Client: What is the target, and where does the binder sit?

Consultant: It is a bacterial SAM-dependent methyltransferase. The site combines hydrophobic patches and proline-rich loops with several charged side chains. All structures and binding outcomes here are computed predictions, not laboratory measurements.

Client: The target sequence is: MSNRVEPLNFSDEARWTALAASYERWAEPLTAGFARAALSLAGGIGHGERVLDVAAGTGALALAAAEAGARVLATDISRGMAARLGERLQPFAGSEARVMDGQALEVEDATFDVSCSVFGVMMFPDWRRGMAELVRATRPGGRVIVATWSSPEGAGPAPLFLQAYRRTFPEAPIQPPPQGMTVLCSPEGLKAEMLGAGCGEVAVHAVDGAWGGASVDQVMADLDEILRFMHLYVALDGDGRARLRGPMRAAIASFAEPGGAVRVPVTANIAIGRKPR

The starting 92-residue minibinder is: MTLKEFLELVKEILEMFEELFENNTEENGRKLLEGVEELLKHKEFMNSFIYEAMKELYEILKEYLEKNGKVDEMDVKEFHQMLYMHYHGMFF

Predicted complex (target, then binder):
Amino acid sequence: MSNRVEPLNFSDEARWTALAASYERWAEPLTAGFARAALSLAGGIGHGERVLDVAAGTGALALAAAEAGARVLATDISRGMAARLGERLQPFAGSEARVMDGQALEVEDATFDVSCSVFGVMMFPDWRRGMAELVRATRPGGRVIVATWSSPEGAGPAPLFLQAYRRTFPEAPIQPPPQGMTVLCSPEGLKAEMLGAGCGEVAVHAVDGAWGGASVDQVMADLDEILRFMHLYVALDGDGRARLRGPMRAAIASFAEPGGAVRVPVTANIAIGRKPR
Amino acid sequence: MTLKEFLELVKEILEMFEELFENNTEENGRKLLEGVEELLKHKEFMNSFIYEAMKELYEILKEYLEKNGKVDEMDVKEFHQMLYMHYHGMFF
Repeated sequence: MSNRVEPLNFSDEARWTALAASYERWAEPLTAGFARAALSLAGGIGHGERVLDVAAGTGALALAAAEAGARVLATDISRGMAARLGERLQPFAGSEARVMDGQALEVEDATFDVSCSVFGVMMFPDWRRGMAELVRATRPGGRVIVATWSSPEGAGPAPLFLQAYRRTFPEAPIQPPPQGMTVLCSPEGLKAEMLGAGCGEVAVHAVDGAWGGASVDQVMADLDEILRFMHLYVALDGDGRARLRGPMRAAIASFAEPGGAVRVPVTANIAIGRKPR
Repeated sequence: MTLKEFLELVKEILEMFEELFENNTEENGRKLLEGVEELLKHKEFMNSFIYEAMKELYEILKEYLEKNGKVDEMDVKEFHQMLYMHYHGMFF
């Protein structure tokens, strides 16, 4: 059997389903924990509150908010992600997904009780405009939630891969992280940018989680799936990937627990802001 | 083409997107189309998802430029953000 079902084109439904499934398998367990923590730190979501979730991905925050009884508008610039969001939100009357650019939201000013971007806005080319849009969309006295990784290199498998990659290919070029991640990965930077975007009060919380799998062997067996969107990994030929496997296995194994499970610590900064009345 | 040269090309294409969004002209649209055409010659540096997305972008740009001379920015913004994340190696 081939490594996976090979998509025929970008708009192919099977291709988007496989991509969403891979993200749901390897990313969402981590992001869902942080999304629930974010909602809790914001004081919970009242039944019937209007929630905007920007760059919602496959719906970690949007689904948690909808389960709590919120009326959620979940947005993503990716047509495939928005389609998956819509499928997952279908059971929740009053909640929906839309394709939108988070840097120029097609929503009215001051519409939402809570506006959120959980690991989204930091990835935007114009991340300051994205921040401004979250605040603009929030009603006076409403809440703005922004969650960011505490490292410019991201979370989970990404820092491990970069470490292994540098050891294996010390002369190879490595691109800088997105500027938004560099600025927003510190609690101080995140707070300053939210205040600059128009929040009146901002509290930043460091929240711990973990990324992993059932065993080192499982993670290594699924490495191609886990790293498929890491450009530096994709660019490696078969010899390069073979050379990487030892250093990568060593990095993953350093986080193996006595029971065999892999647990890579991750910290997120979760900022709760209030738009002035 | 080397990996370094490929990464420089991707960076240039990201700049072409930004120029198009700042000043949406036929000239800037054709510049982006030509950049994407060049990128597509280097399939070995892209996974199949990104490669197929760039093929779709190429066809979108070609259609708009042949028909109207101007690109609809909303139809291409997804590809800009996708390529941006790809360039930075951050897809998580």

How do they meet?

Consultant: Binder helix 4 supplies much of the interface, helped by helices 1 and 3 and the C-terminal loop. Residues belong to the binder unless I assign them to the target.

Client: What do M74F and M90Y do?

Consultant: Predicted binding is improved, making this variant the current lead. On helix 4, F74 keeps target V99 and trades target M100 for R4. In the terminal loop, Y90 keeps target E153, P178 and M181 and trades target M123 for P177. Aromatic rings often fit well against prolines, but either substitution could be responsible.

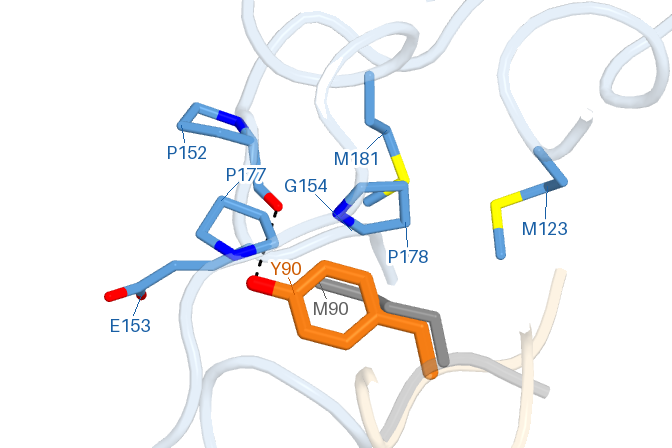
M90Y near target E153, P177, P178 and M181, with the old side chain gray, the new one orange and target residues blue. These views use one predicted model apiece and draw its polar contacts as dashes; some don't hold up in repeat predictions, and the text doesn't count them.

Client: And F6V with E56Q?

Consultant: Predicted binding is reduced, so neither is kept. On helix 1, the smaller valine loses the contact F6 makes with target H231. On helix 3, Q56 gives up packing and a hydrogen bond to the backbone of target F10. Both losses may matter.

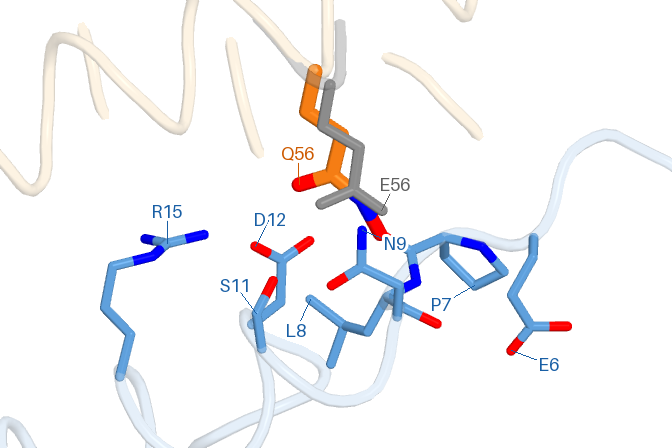
E56Q near target E6, P7 and L8.

Client: What about K4E alone?

Consultant: Predicted binding is improved, and E4 joins the current lead. Either side chain at this helix 1 position only grazes target P173, so direct contacts don't explain the gain.

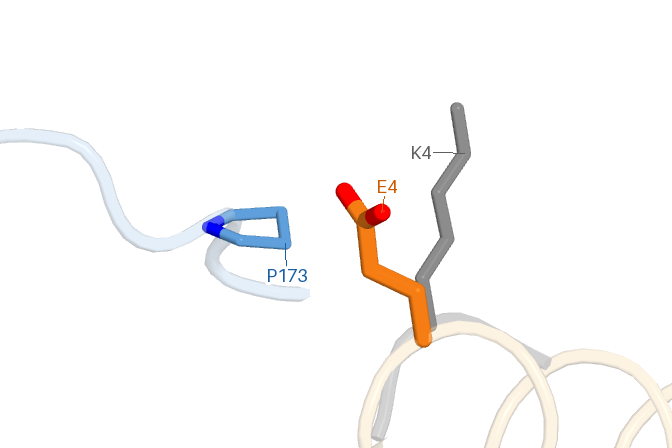
K4E beside target P173.

Client: How do E56A, Y87E and Y90F fare?

Consultant: Predicted binding is greatly reduced, and the current lead stands. In that lead, E56 forms a salt bridge with target R79, whereas A56 rests against target F10. E87 still meets target Q175, but F90, lacking the hydroxyl, loses its packing around target E153, P178 and M181. Their separate effects are unknown.

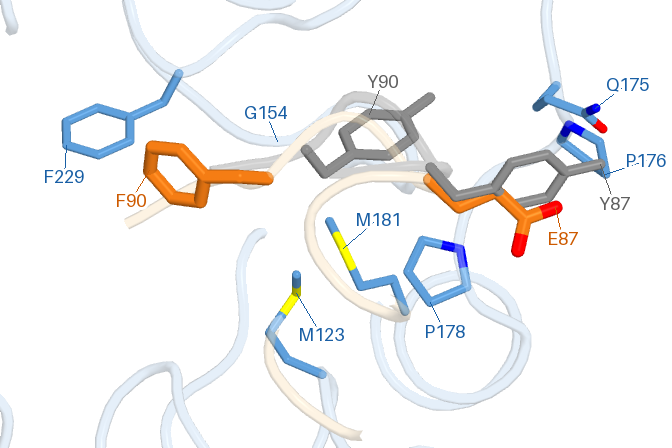
Y90F and Y87E near target M123, Q175, P178 and M181.

Client: What happens with E78K?

Consultant: This alone greatly reduces predicted binding, and is dropped. On helix 4, E78 hydrogen-bonds to target S78 and forms a salt bridge with target R79. The variant has no reliable predicted placement, plausibly because lysine puts a positive charge beside that arginine.

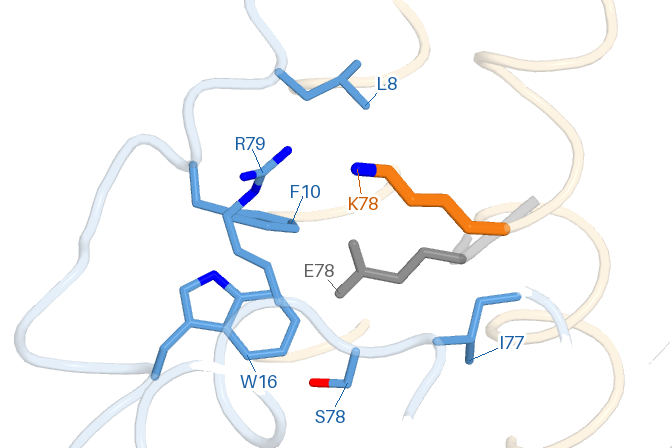
E78K near target I77, S78 and R79.

Client: And E52Q, E78R and H80F together?

Consultant: Predicted binding is sharply reduced, so none carries forward. In the current lead, E52 lies against target R15 and H80 against target P125, but the variant's arrangement is too uncertain to read. Another charge reversal at 78 is a likely cause, though the other substitutions may contribute.

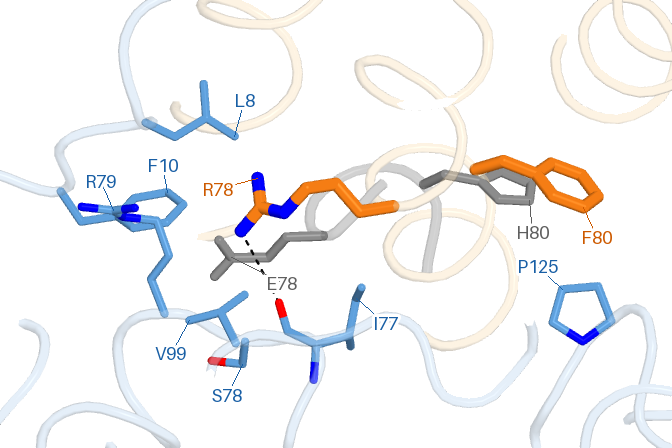
E78R and H80F near target S78, R79 and P125.

Client: What about E56A with M85Y?

Consultant: The pair is set aside, with predicted binding greatly reduced. A56 again exchanges the salt bridge to target R79 for contact with target F10. On helix 4, Y85 touches target M123 as methionine does, while Y90 loses target M181. The missing charge or the added bulk could be responsible.

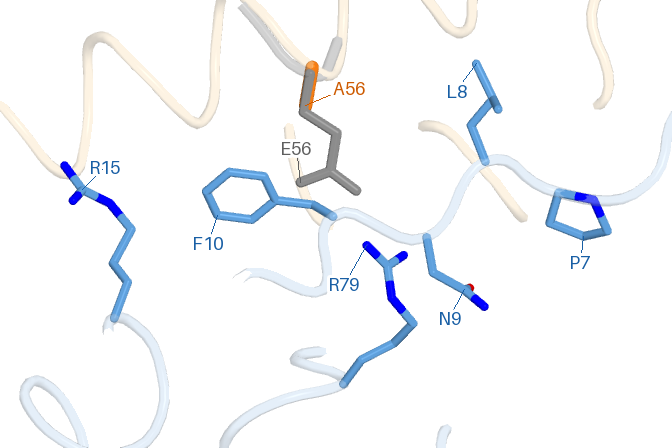
E56A near target F10, R15 and R79.

Client: How does E56Q do alongside Y87N?

Consultant: Predicted binding is reduced, leaving the current lead in place. Neutral Q56 meets target F10 instead of pairing with target R79. On helix 4, the shorter N87 scarcely reaches target Q175, where tyrosine packs.

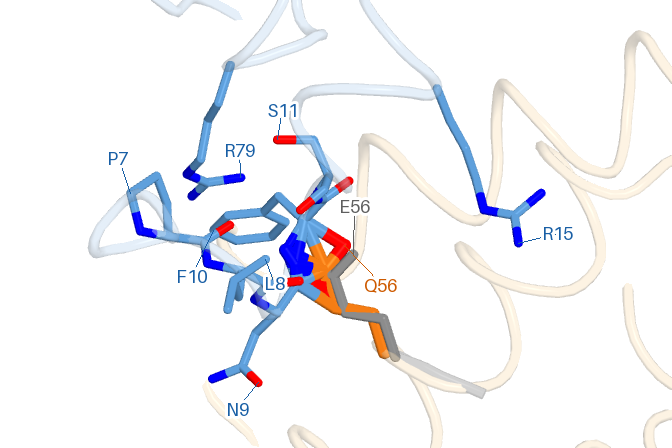
E56Q near target F10 and R79.

Client: And E4I with E52Q?

Consultant: Predicted binding is essentially unchanged, and neither is adopted. I4 makes fuller contact with target P173, and Q52 still lies against target R15. Neither acid seems essential, so the earlier gain at position 4 may reflect removing lysine.

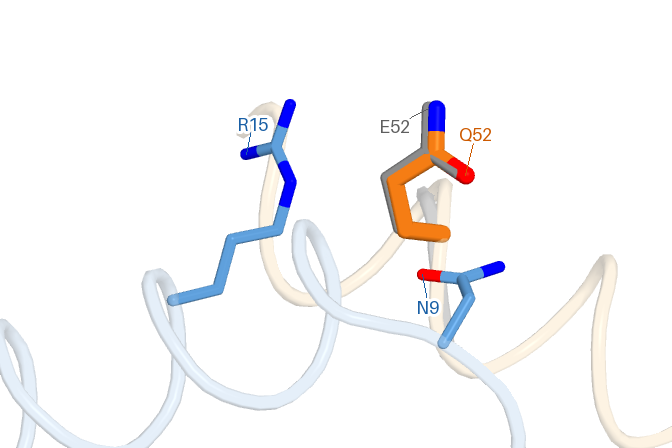
E52Q near target N9 and R15.

Client: What comes of F49D, D75Y and F79Y?

Consultant: Predicted binding is improved, and all three enter the current lead. On helix 3, position 49 exchanges packing against target R15, W16, L19 and F229 for a salt bridge with target R228.

On helix 4, D75 and F79 hardly reach the target. Y75 now lies along target R4 through P7 and F10, while Y79 meets target W16 and hydrogen-bonds to target R79. The larger surface at 75 and new hydroxyl at 79 plausibly help, but no substitution earns the credit alone.

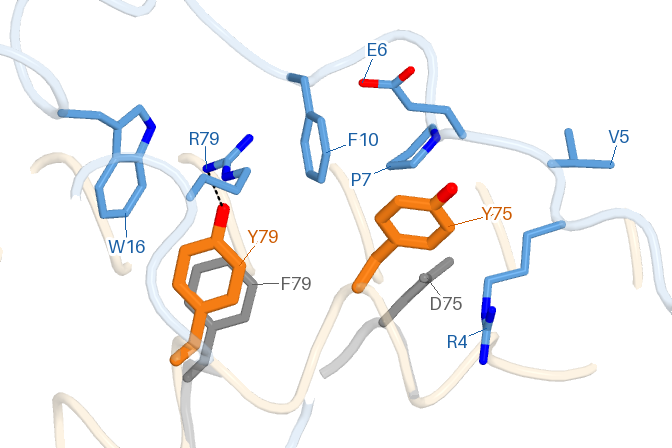
D75Y and F79Y near target R4, P7, F10, W16 and R79.

Client: What about K77N with Y84K?

Consultant: Predicted binding is greatly reduced, and both are discarded. These helix 4 substitutions remove the charge that pairs K77 with target D101 and the ring that Y84 sets against target P125 and P178. Either could matter, and the variant cannot be placed with confidence.

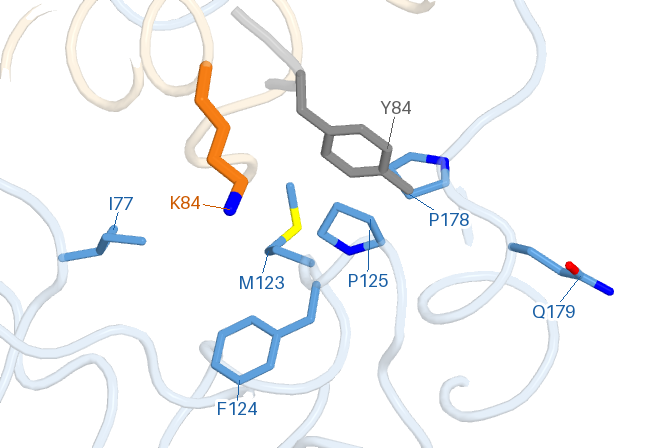
Y84K near target F124, P125 and P178.

Client: And the loop substitutions E44Y, G89M and F91K?

Consultant: They leave predicted binding much reduced and are not kept. E44 and G89 only brush the target, while F91 packs against target F229. No dependable arrangement emerges for the variant. Lysine may suit that hydrophobic spot poorly, or the loop may need glycine's flexibility.

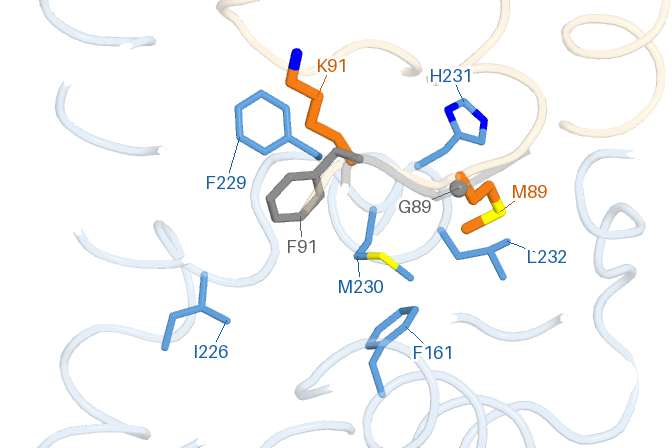
F91K and G89M near target F229, M230 and H231.

Client: How about K77E with M85S?

Consultant: Predicted binding is steeply reduced, so the current lead holds. An acid at 77 could repel target D101, the lysine's partner, and serine lacks methionine's reach toward target M123. Both are inferences, since the variant's position is uncertain.

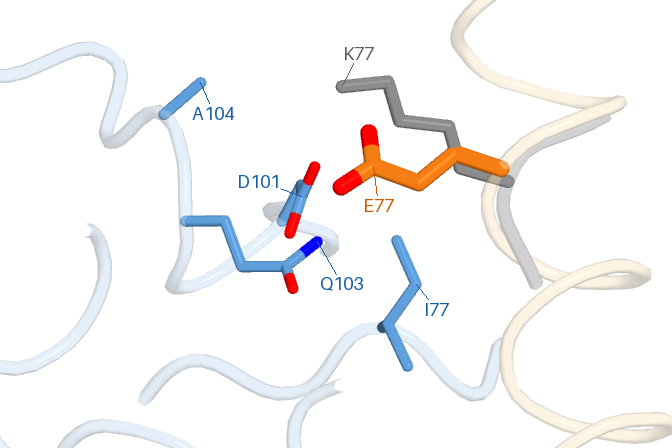
K77E laid onto the earlier design's pose, near target I77 and D101.

Client: What do Q81Y and H86Y do?

Consultant: With these, predicted binding is improved, and both join the current lead. On helix 4, Y81 keeps target I77 but loses target P125 and the hydrogen bond to target D101. Y86 keeps target H231 and V234 but loses a hydrogen bond to the backbone of target F229. Elsewhere, A53 gains target W16 and D72 bonds to the backbone of target V5. A shift in overall fit may help, as the local contacts don't explain the gain.

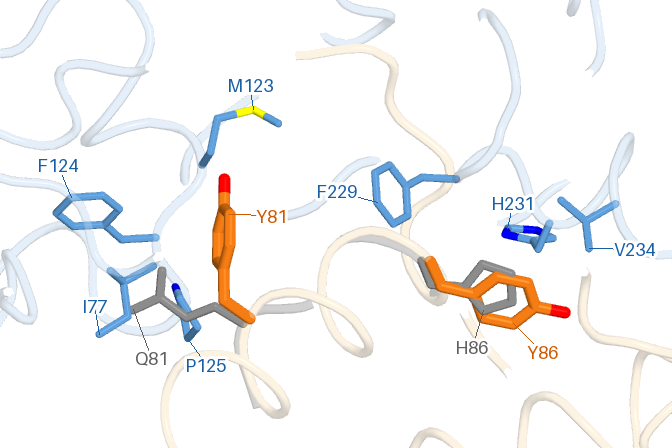
H86Y and Q81Y near target I77, P125, H231 and V234.

Client: And E78Y with H88F?

Consultant: Predicted binding is greatly reduced, and neither stays. Tyrosine cannot reproduce the salt bridge from E78 to target R79, which fits the other results at 78. H88 rests against target P178, but without a trustworthy placement, the role of F88 is unclear.

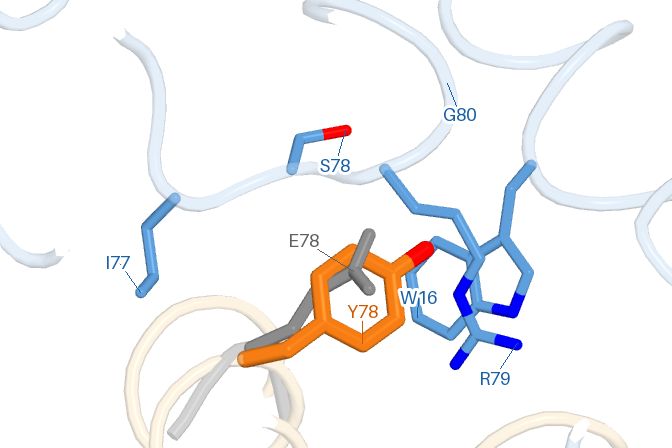
E78Y laid onto the earlier design's pose, near target W16, S78 and R79.

Client: Which design is best overall?

Consultant: The one carrying K4E, F49D, M74F, D75Y, F79Y, Q81Y, H86Y and M90Y. Its predicted binding is greatly improved over the start, and its interface is modelled with confidence.

Its sequence is: MTLEEFLELVKEILEMFEELFENNTEENGRKLLEGVEELLKHKEFMNSDIYEAMKELYEILKEYLEKNGKVDEFYVKEYHYMLYMYYHGYFF

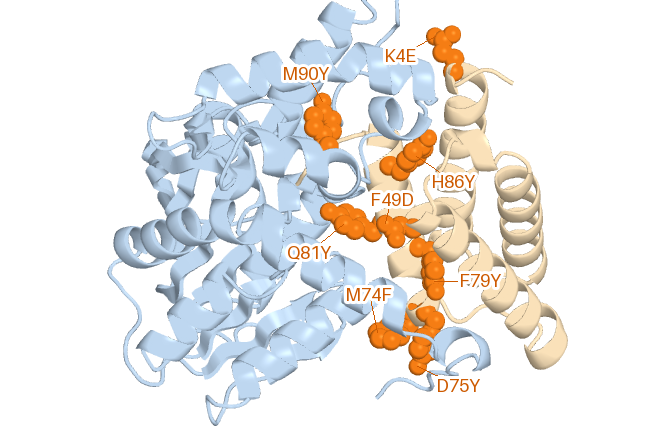
The final complex, with the target pale blue, the binder pale orange and side chains that differ from the start as orange spheres.

Client: What does this target want from a binder?

Consultant: The predictions favor matched charges surrounded by aromatic packing. The clearest case is an acid at 78, facing target S78 and R79. They also favor K77 against target D101, and E56 near target R15 or R79, though those positions change only alongside others.

The favored combinations put rings at 74 and 75 along the target's N-terminal stretch, tyrosines at 79, 81 and 86, and an acid at 49 beside target R228. They retain Y84 against target P125, Y87 beside target Q175, and Y90 and F91 on largely hydrophobic surfaces. Position 4 accepts glutamate, and apparently isoleucine, better than lysine.

Above all, the predictions argue against a positive charge at 78. With less certainty about individual causes, they also disfavor neutralizing 56, losing the positive charge at 77, and replacing the rings at 84, 87 or 91 with charged or small polar side chains.